# Minibinder edits against an HTH deoR-type domain-containing protein

The target was an HTH deoR-type domain-containing protein from an Acidobacteriota bacterium.

Target sequence: MNSTEMMRREILRLAGATARSAFINVRRISAFYNVPEKTVRSELTKLADENRIRLAGWDGRQVRPLAEWRNREEFVENSPEGFPVRVELVE

Starting binder: SMKEHKAFGAIEVLMSNLFAYLAGDKKKVKEPPIKDIKKVYKEIKKILKGLTEEERKREIKYLKEVLEFLKDKPEGKELLKKIKKLD

Predicted starting complex, target first:
């Protein structure tokens, strides 16, 4: 199992452990799994596109649902602090 | 290491709950604040005691980075101040 797959599994596990919703420190996740921060965010958007999670991201002042971001690229590229991203498991 | 992986997950859960409270995510917030900050700090200290010096320094670095995002809130500012004293 590669680092990206291990990372995806851990993020889903964390959300499950916190009442199906977790605020994820992307920078910390990135460092622990040795996966670029942009890749962490990109993998999360893939999970959202697969209807496995709902995403919201920190824009510097508040956590905003992915739909309120200008586009996927803004979410992937323009969350420079890398924290937090809210991951909510879809039932 | 196994200890580092356990600390990684435990801290992420604690900080996830704290951020949900301070960011105003009412779906996750059931109870009010001051006990939770003291509890969070005590749990963080407990977890950090189980780590090597290098691992502890790394986790404290990440905690300070996260808490900088929350320093607008009194609870975040207080916790950040306490965490800085662990250096």
């Amino acid at each position: 199992m590669n680092s990206t797959e291990m990372m995806r599994r851990e993020i889903l596990r964390l959300a499950g452990a916190t009442a199906r919703s977790a605020f994820i420190n992307v920078r910390r996740i990135s460092a622990f799994y040795n996966v670029p921060e942009k890749t962490v965010r990109s993998e999360l958007t893939k999970l959202a596109d697969e209807n496995r999670i709902r995403l919201a991201g920190w824009d510097g002042r508040q956590v905003r649902p992915l739909a309120e971001w200008r586009n996927r690229e803004e979410f992937v590229e323009n969350s420079p602090e890398g924290f937090p991203v809210r991951v909510e498991l879809v039932e | 290491s196994m200890k580092e992986h356990k600390a990684f997950g435990a801290i992420e859960v604690l900080m996830s709950n704290l951020f949900a409270y301070l960011a105003g995510d009412k779906k996750k917030v059931k109870e009010p604040p001051i006990k939770d900050i003291k509890k969070v700090y005590k749990e963080i200290k407990k977890i950090l005691k189980g780590l090597t010096e290098e691992e502890r320094k790394r986790e404290i670095k990440y905690l300070k980075e996260v808490l900088e995002f929350l320093k607008d809130k009194p609870e975040g500012k207080e916790l950040l101040k306490k965490i800085k004293k662990l250096d």

All structures and changes in binding described here were predicted computationally, not measured.

## F19Y

In the first mutant, binder F19, which lay in helix 1 against target F23, W58, F83 and P84, became tyrosine. Computed binding held level, and the starting design remained the current lead. Y19 kept target F23 and P84 but left W58 and F83, while contacts along helix 1 were both gained and lost. These shifts may have offset one another.

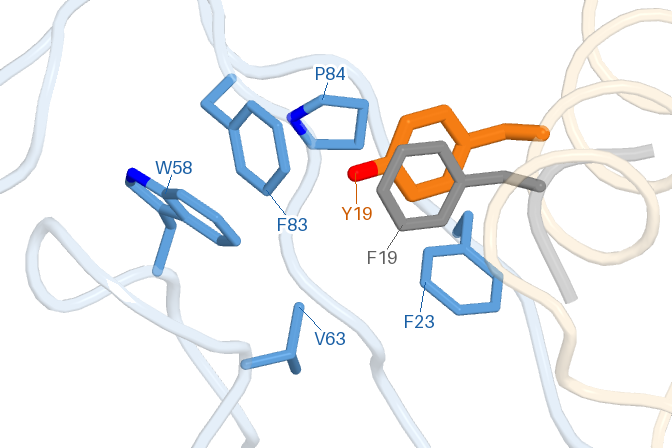
F19Y beside target F23, W58, F83 and P84, with the old side chain in gray, the new one in orange and target residues in blue. Each close-up shows one of several predicted models, with close polar atoms joined by dashes; the discussion ignores those that don't recur across predictions.

## F8K

Binder F8, in helix 1, rested against target R28, I29, F32 and Y33 and made a backbone hydrogen bond with R28. With lysine there, computed binding went down sharply, and no reliable pose emerged. A flexible, charged chain is probably a poor substitute for a flat ring in this largely hydrophobic patch.

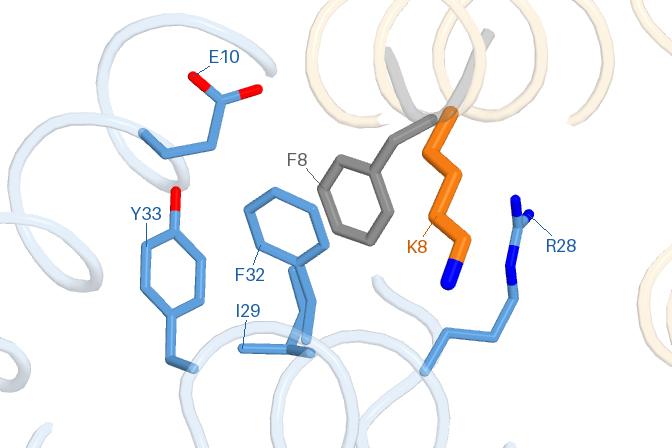
F8K with target R28, I29, F32 and Y33.

## A20T

This edit put threonine at binder A20, a helix 1 residue touching target F23. Computed binding went up, making the mutant the current lead. T20 still touched F23. Elsewhere, binder F69 reached target P84, and binder K28 lost its hydrogen bond to target T18 and its packing on S21. The larger side chain may have adjusted how the binder sat, but the contacts gave no clear explanation.

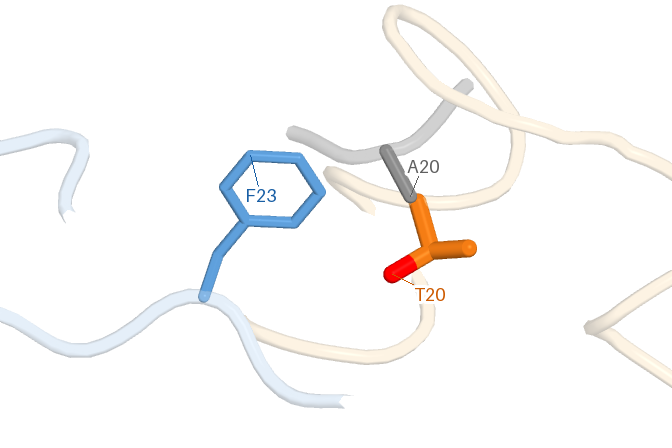
A20T next to target F23.

## S16G

Binder S16, in helix 1, contacted target A22 and hydrogen-bonded to the backbone of F23. Changing it to glycine sent computed binding far down. G16 only grazed F23, and a new contact between binder N17 and target T18 did not compensate. The serine probably secured the helix to an exposed edge of the target strand, and glycine also tends to destabilize helices.

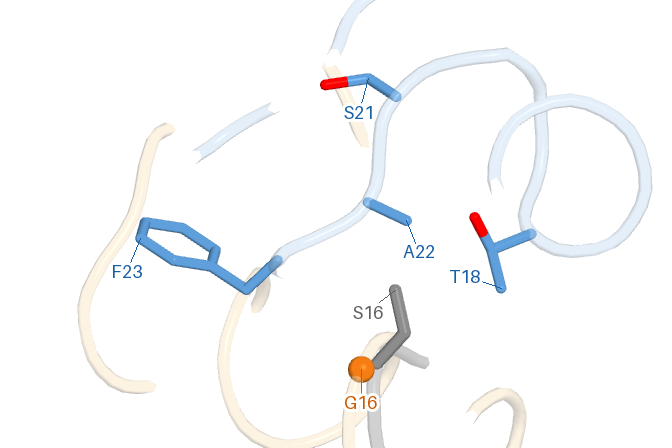
S16G with target T18, S21, A22 and F23.

## N17F/V66R

Both binder positions had been marginal: N17 in helix 1 brushed target T18, and V66 in helix 3 brushed N25 and F83. Computed binding went down. F17 nevertheless packed against T18, and R66 met target I24, N25 and F83 and hydrogen-bonded to the F23 backbone. The added contacts did not explain the decline, although partly burying an arginine may have been costly.

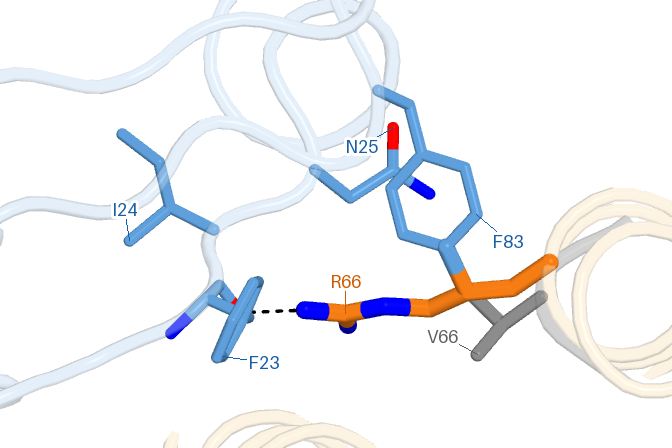
V66R among target F23, I24, N25 and F83.

## F8R/E65K

Arginine replaced binder F8 on the patch around target F32, and lysine replaced binder E65, which formed a salt bridge from helix 3 to target R27. Computed binding went down steeply, leaving no dependable pose. Both edits brought positive charge toward target R27 and R28, and one also removed the aromatic ring, so either could have been responsible.

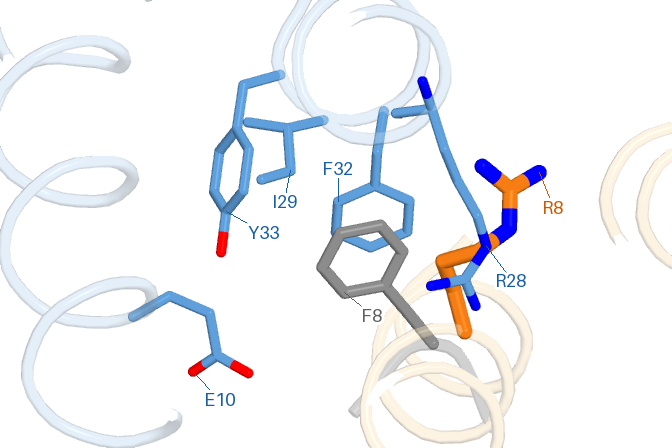
F8R, laid onto the earlier design's pose, near target R28, I29, F32 and Y33.

## F8M/E59D

This mutant paired methionine at binder F8 with aspartate at binder E59, a helix 3 residue that packed against target R28 and formed a salt bridge with it. The result was a large drop in computed binding. M8 retained target R28, I29 and F32 but lost Y33 and the backbone hydrogen bond. D59 kept the bridge without the packing, and binder I11 also left R28. Preserving hydrophobicity and charge was apparently insufficient when the shapes changed.

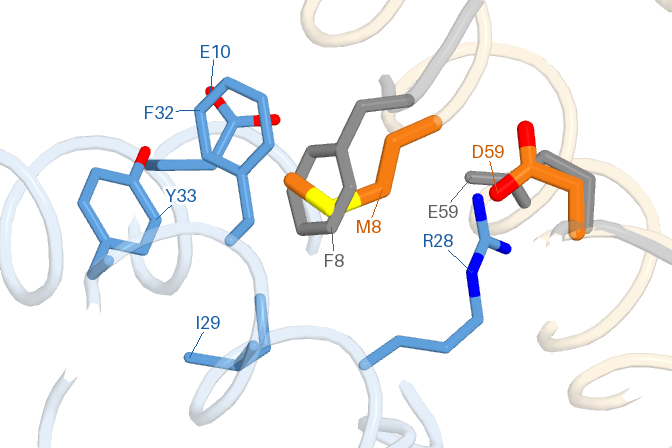
F8M/E59D with target R28, I29, F32 and Y33.

## V13F/N17F

Phenylalanine was placed at two helix 1 positions of the binder: V13, which touched target L14 and T18, and N17, which skimmed T18. Computed binding went down. F13 traded L14 for target A17 while keeping T18, and F17 found no lasting partner. The rings may have been too bulky to settle against this part of the target.

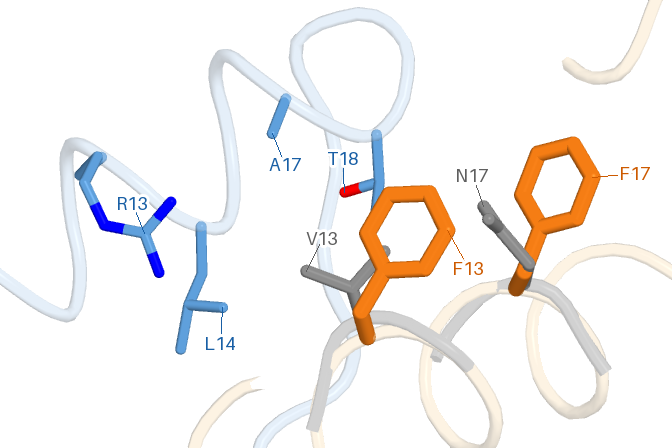
V13F/N17F near target R13, L14, A17 and T18.

## F19Y/Y62F

In the current lead, binder F19 touched target F23 and P84, and binder Y62 in helix 3 lay against target R27 and R28. With the two ring types exchanged, computed binding went up, and this mutant became the current lead, carrying A20T with it. Y19 added target F83, and F62 added A31, perhaps because losing the hydroxyl let the ring sit closer. F19Y alone had been neutral, which hinted at a role for Y62F, but that test preceded A20T and did not separate the edits here.

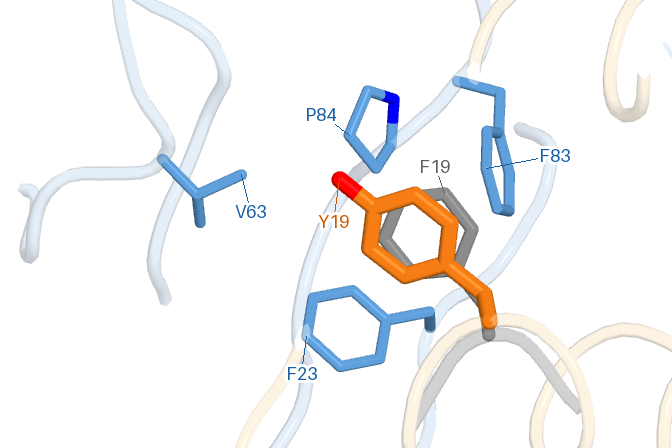
F19Y with target F23, V63, F83 and P84.

## E59L

Leucine replaced binder E59, a salt-bridge partner of target R28. Computed binding went down heavily. L59 made no persistent contact with the target, and the binder adopted a different pose. The acidic group probably helped both to balance R28 and to orient helix 3.

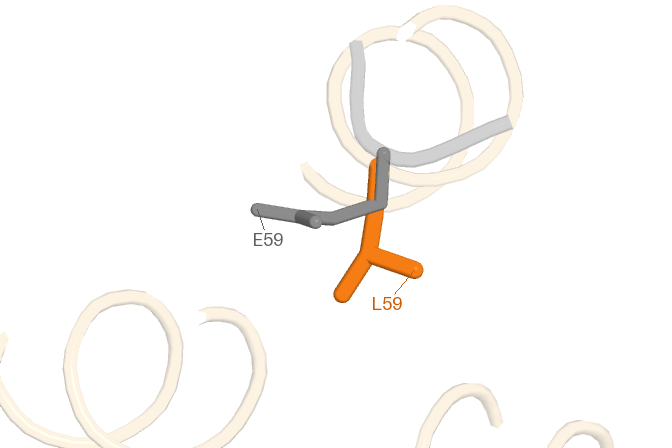
E59L, with the old binder laid onto the new pose and no target residue close enough to be drawn.

## E12L/F69Y

Binder E12, in helix 1, touched target L14, hydrogen-bonded to the N25 backbone and formed a salt bridge with R28. Binder F69, in helix 3, lay against target W58, E81, F83 and P84. Changing them to leucine and tyrosine drove computed binding far down. L12 kept only L14, and binder I11 lost target R28, whereas Y69 gained hydrogen bonds to E81 and the F83 backbone. Losing the glutamate's polar interactions was the likelier cause, though neither edit was tested alone.

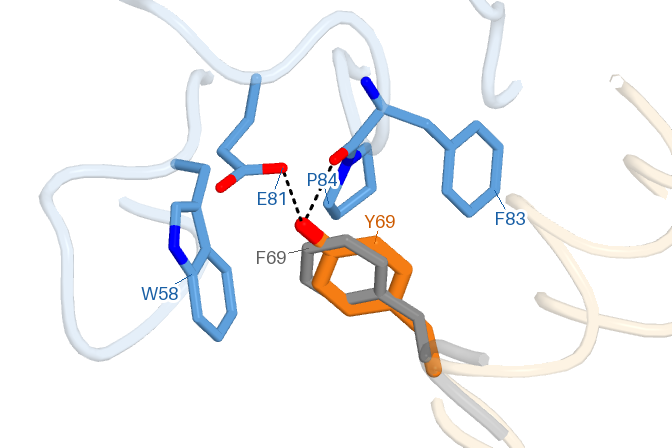
F69Y beside target W58, E81, F83 and P84.

## Y19E/F69Y

Glutamate replaced binder Y19, which sat on target F23, F83 and P84, while tyrosine replaced F69 on the overlapping patch around W58. Computed binding went down sharply, and the binder could not be placed with confidence. A carboxylate would be poorly suited to these nonpolar rings, although a contribution from F69Y could not be excluded.

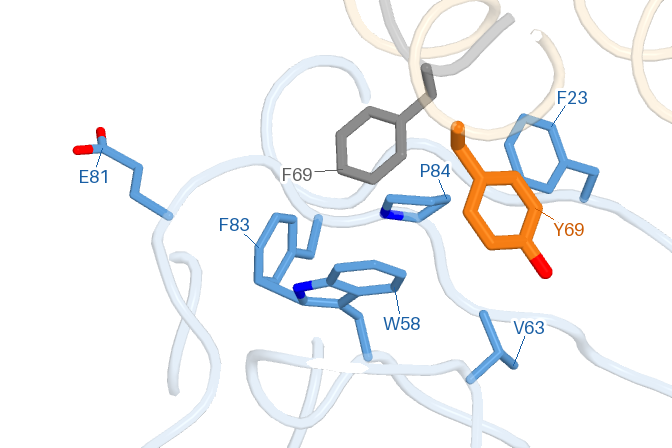
F69Y with target F23, W58, E81, F83 and P84.

## E4V/E12I

Valine replaced binder E4, which touched target F32 from the start of helix 1, and isoleucine replaced binder E12, the partner of target L14, N25 and R28. Again computed binding went far down, without a trustworthy pose. Like leucine, isoleucine could supply neither of the polar interactions of E12. Both new residues were also beta-branched, which may have weakened the helix.

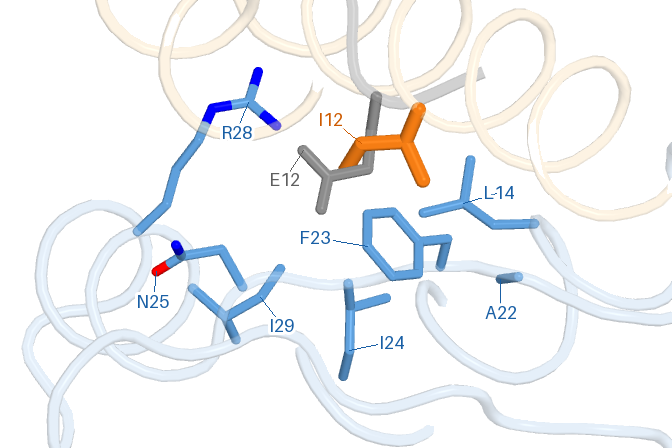
E12I near target L14, N25 and R28.

## F8R/F69K

Basic residues replaced two binder rings: F8 on the patch around target F32, and F69 against target W58, E81, F83 and P84. Computed binding went down by a wide margin. R8 lost target I29 and Y33 and placed its charge near R28. K69 left W58 but formed a salt bridge with E81. Reduced packing and repulsion at position 8 offered a plausible explanation, consistent with the result for F8K.

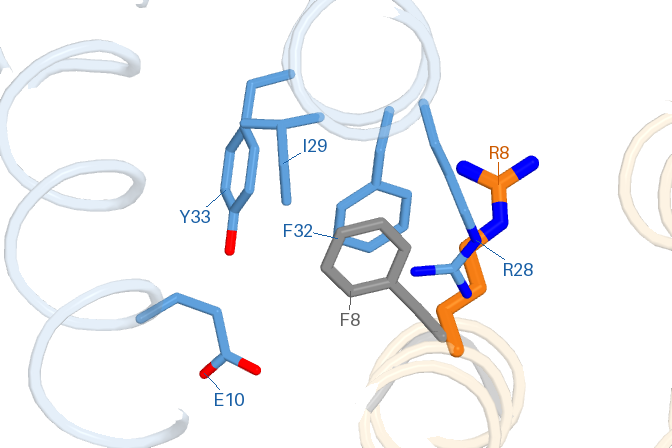
F8R with target R28, I29, F32 and Y33.

## F62M

Binder F62, lying against target R27, R28 and A31, became methionine. Computed binding went down. M62 kept the arginines but lost A31. Binder H5 took over target Y33 from F8, while binder E12 lost its hydrogen bond to target N25 and Y19 lost target F83. A rigid ring probably supported the arrangement of the interface better than a flexible chain.

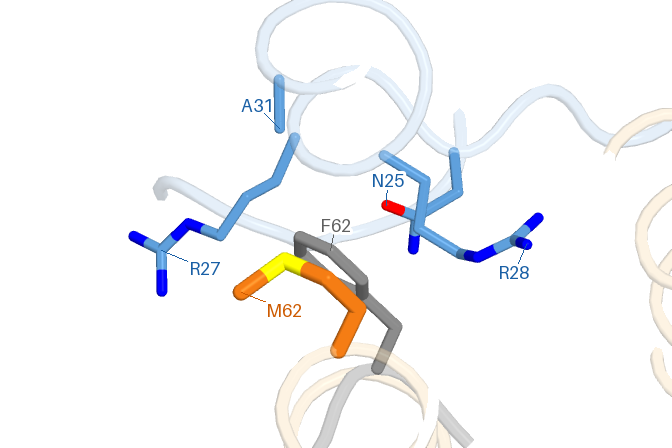
F62M beside target N25, R27, R28 and A31.

## A7K/F8Y

Lysine replaced binder A7, which only just reached target R28, and tyrosine replaced the neighboring F8 on the patch around target F32. Computed binding went down steeply, and no credible pose was found. K7 may have been repelled by R28, or the patch may have lacked room for a hydroxyl. The mutant could not distinguish these possibilities.

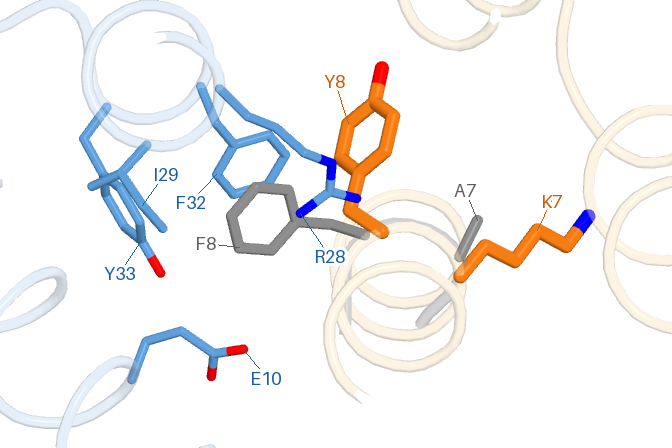
A7K/F8Y near target R28, I29, F32 and Y33.

## I34M/F69K

Methionine replaced binder I34, a loop residue with no stable target contact, and lysine replaced binder F69 against target W58, E81, F83 and P84. Computed binding went up, and the mutant became the current lead. M34 remained out of steady contact. K69 packed against W58, F83 and P84 and formed a salt bridge with E81, suggesting that lysine suited a nonpolar patch with an acidic rim. An indirect effect of I34M remained possible.

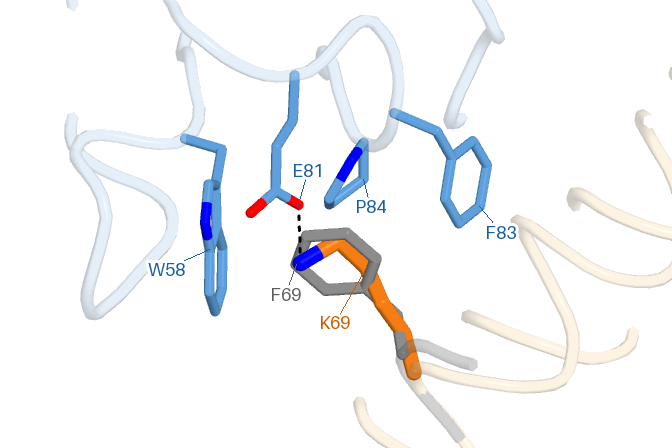
F69K with target W58, E81, F83 and P84.

## H5R

Arginine replaced binder H5, which touched target F32 from helix 1. Computed binding was essentially unchanged, so the current lead was kept. R5 also touched F32 and added no new partner, suggesting that this position tolerated some variation.

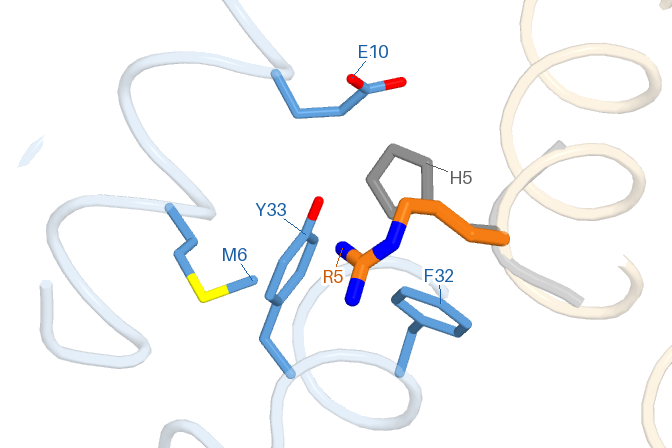
H5R near target M6, E10, F32 and Y33.

## The best design and what the predictions favored

The best design carried F19Y/A20T/I34M/Y62F/F69K. Its computed binding was far above that of the starting design, and its interface was predicted with confidence.

Final binder: SMKEHKAFGAIEVLMSNLYTYLAGDKKKVKEPPMKDIKKVYKEIKKILKGLTEEERKREIKFLKEVLEKLKDKPEGKELLKKIKKLD

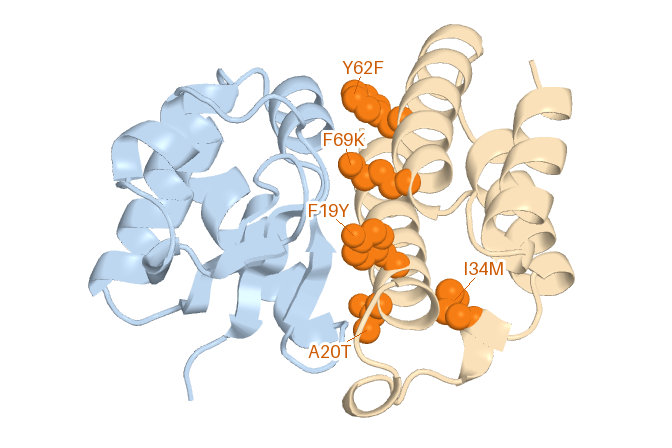
The final complex, with the target in pale blue, the binder in pale orange and side chains that differ from the start as orange spheres.

On helix 1, the predictions favored phenylalanine at binder position 8 to cover target R28, I29, F32 and Y33. Every mutant altering it lost much computed binding, although only F8K was tested alone. They also favored serine at 16 for the target F23 backbone, threonine over alanine at 20, and phenylalanine or tyrosine at 19 against F23 and P84.

Target R27 and R28 appeared to call for acidic partners. Binder E12 and E59 paired with R28, and E65 with R27, with the most direct evidence coming from E59. Phenylalanine at 62 suited the adjoining surface that included target A31. Lysine at 69, tested only alongside other edits, combined nonpolar packing with a salt bridge to target E81.

The predictions argued against positive charge near the target arginines, hydrophobic replacements for binder E12 or E59, glycine at 16 and an acid at 19. Mutants with added bulk at 13, 17 and 66 also fared worse, even where they made new contacts.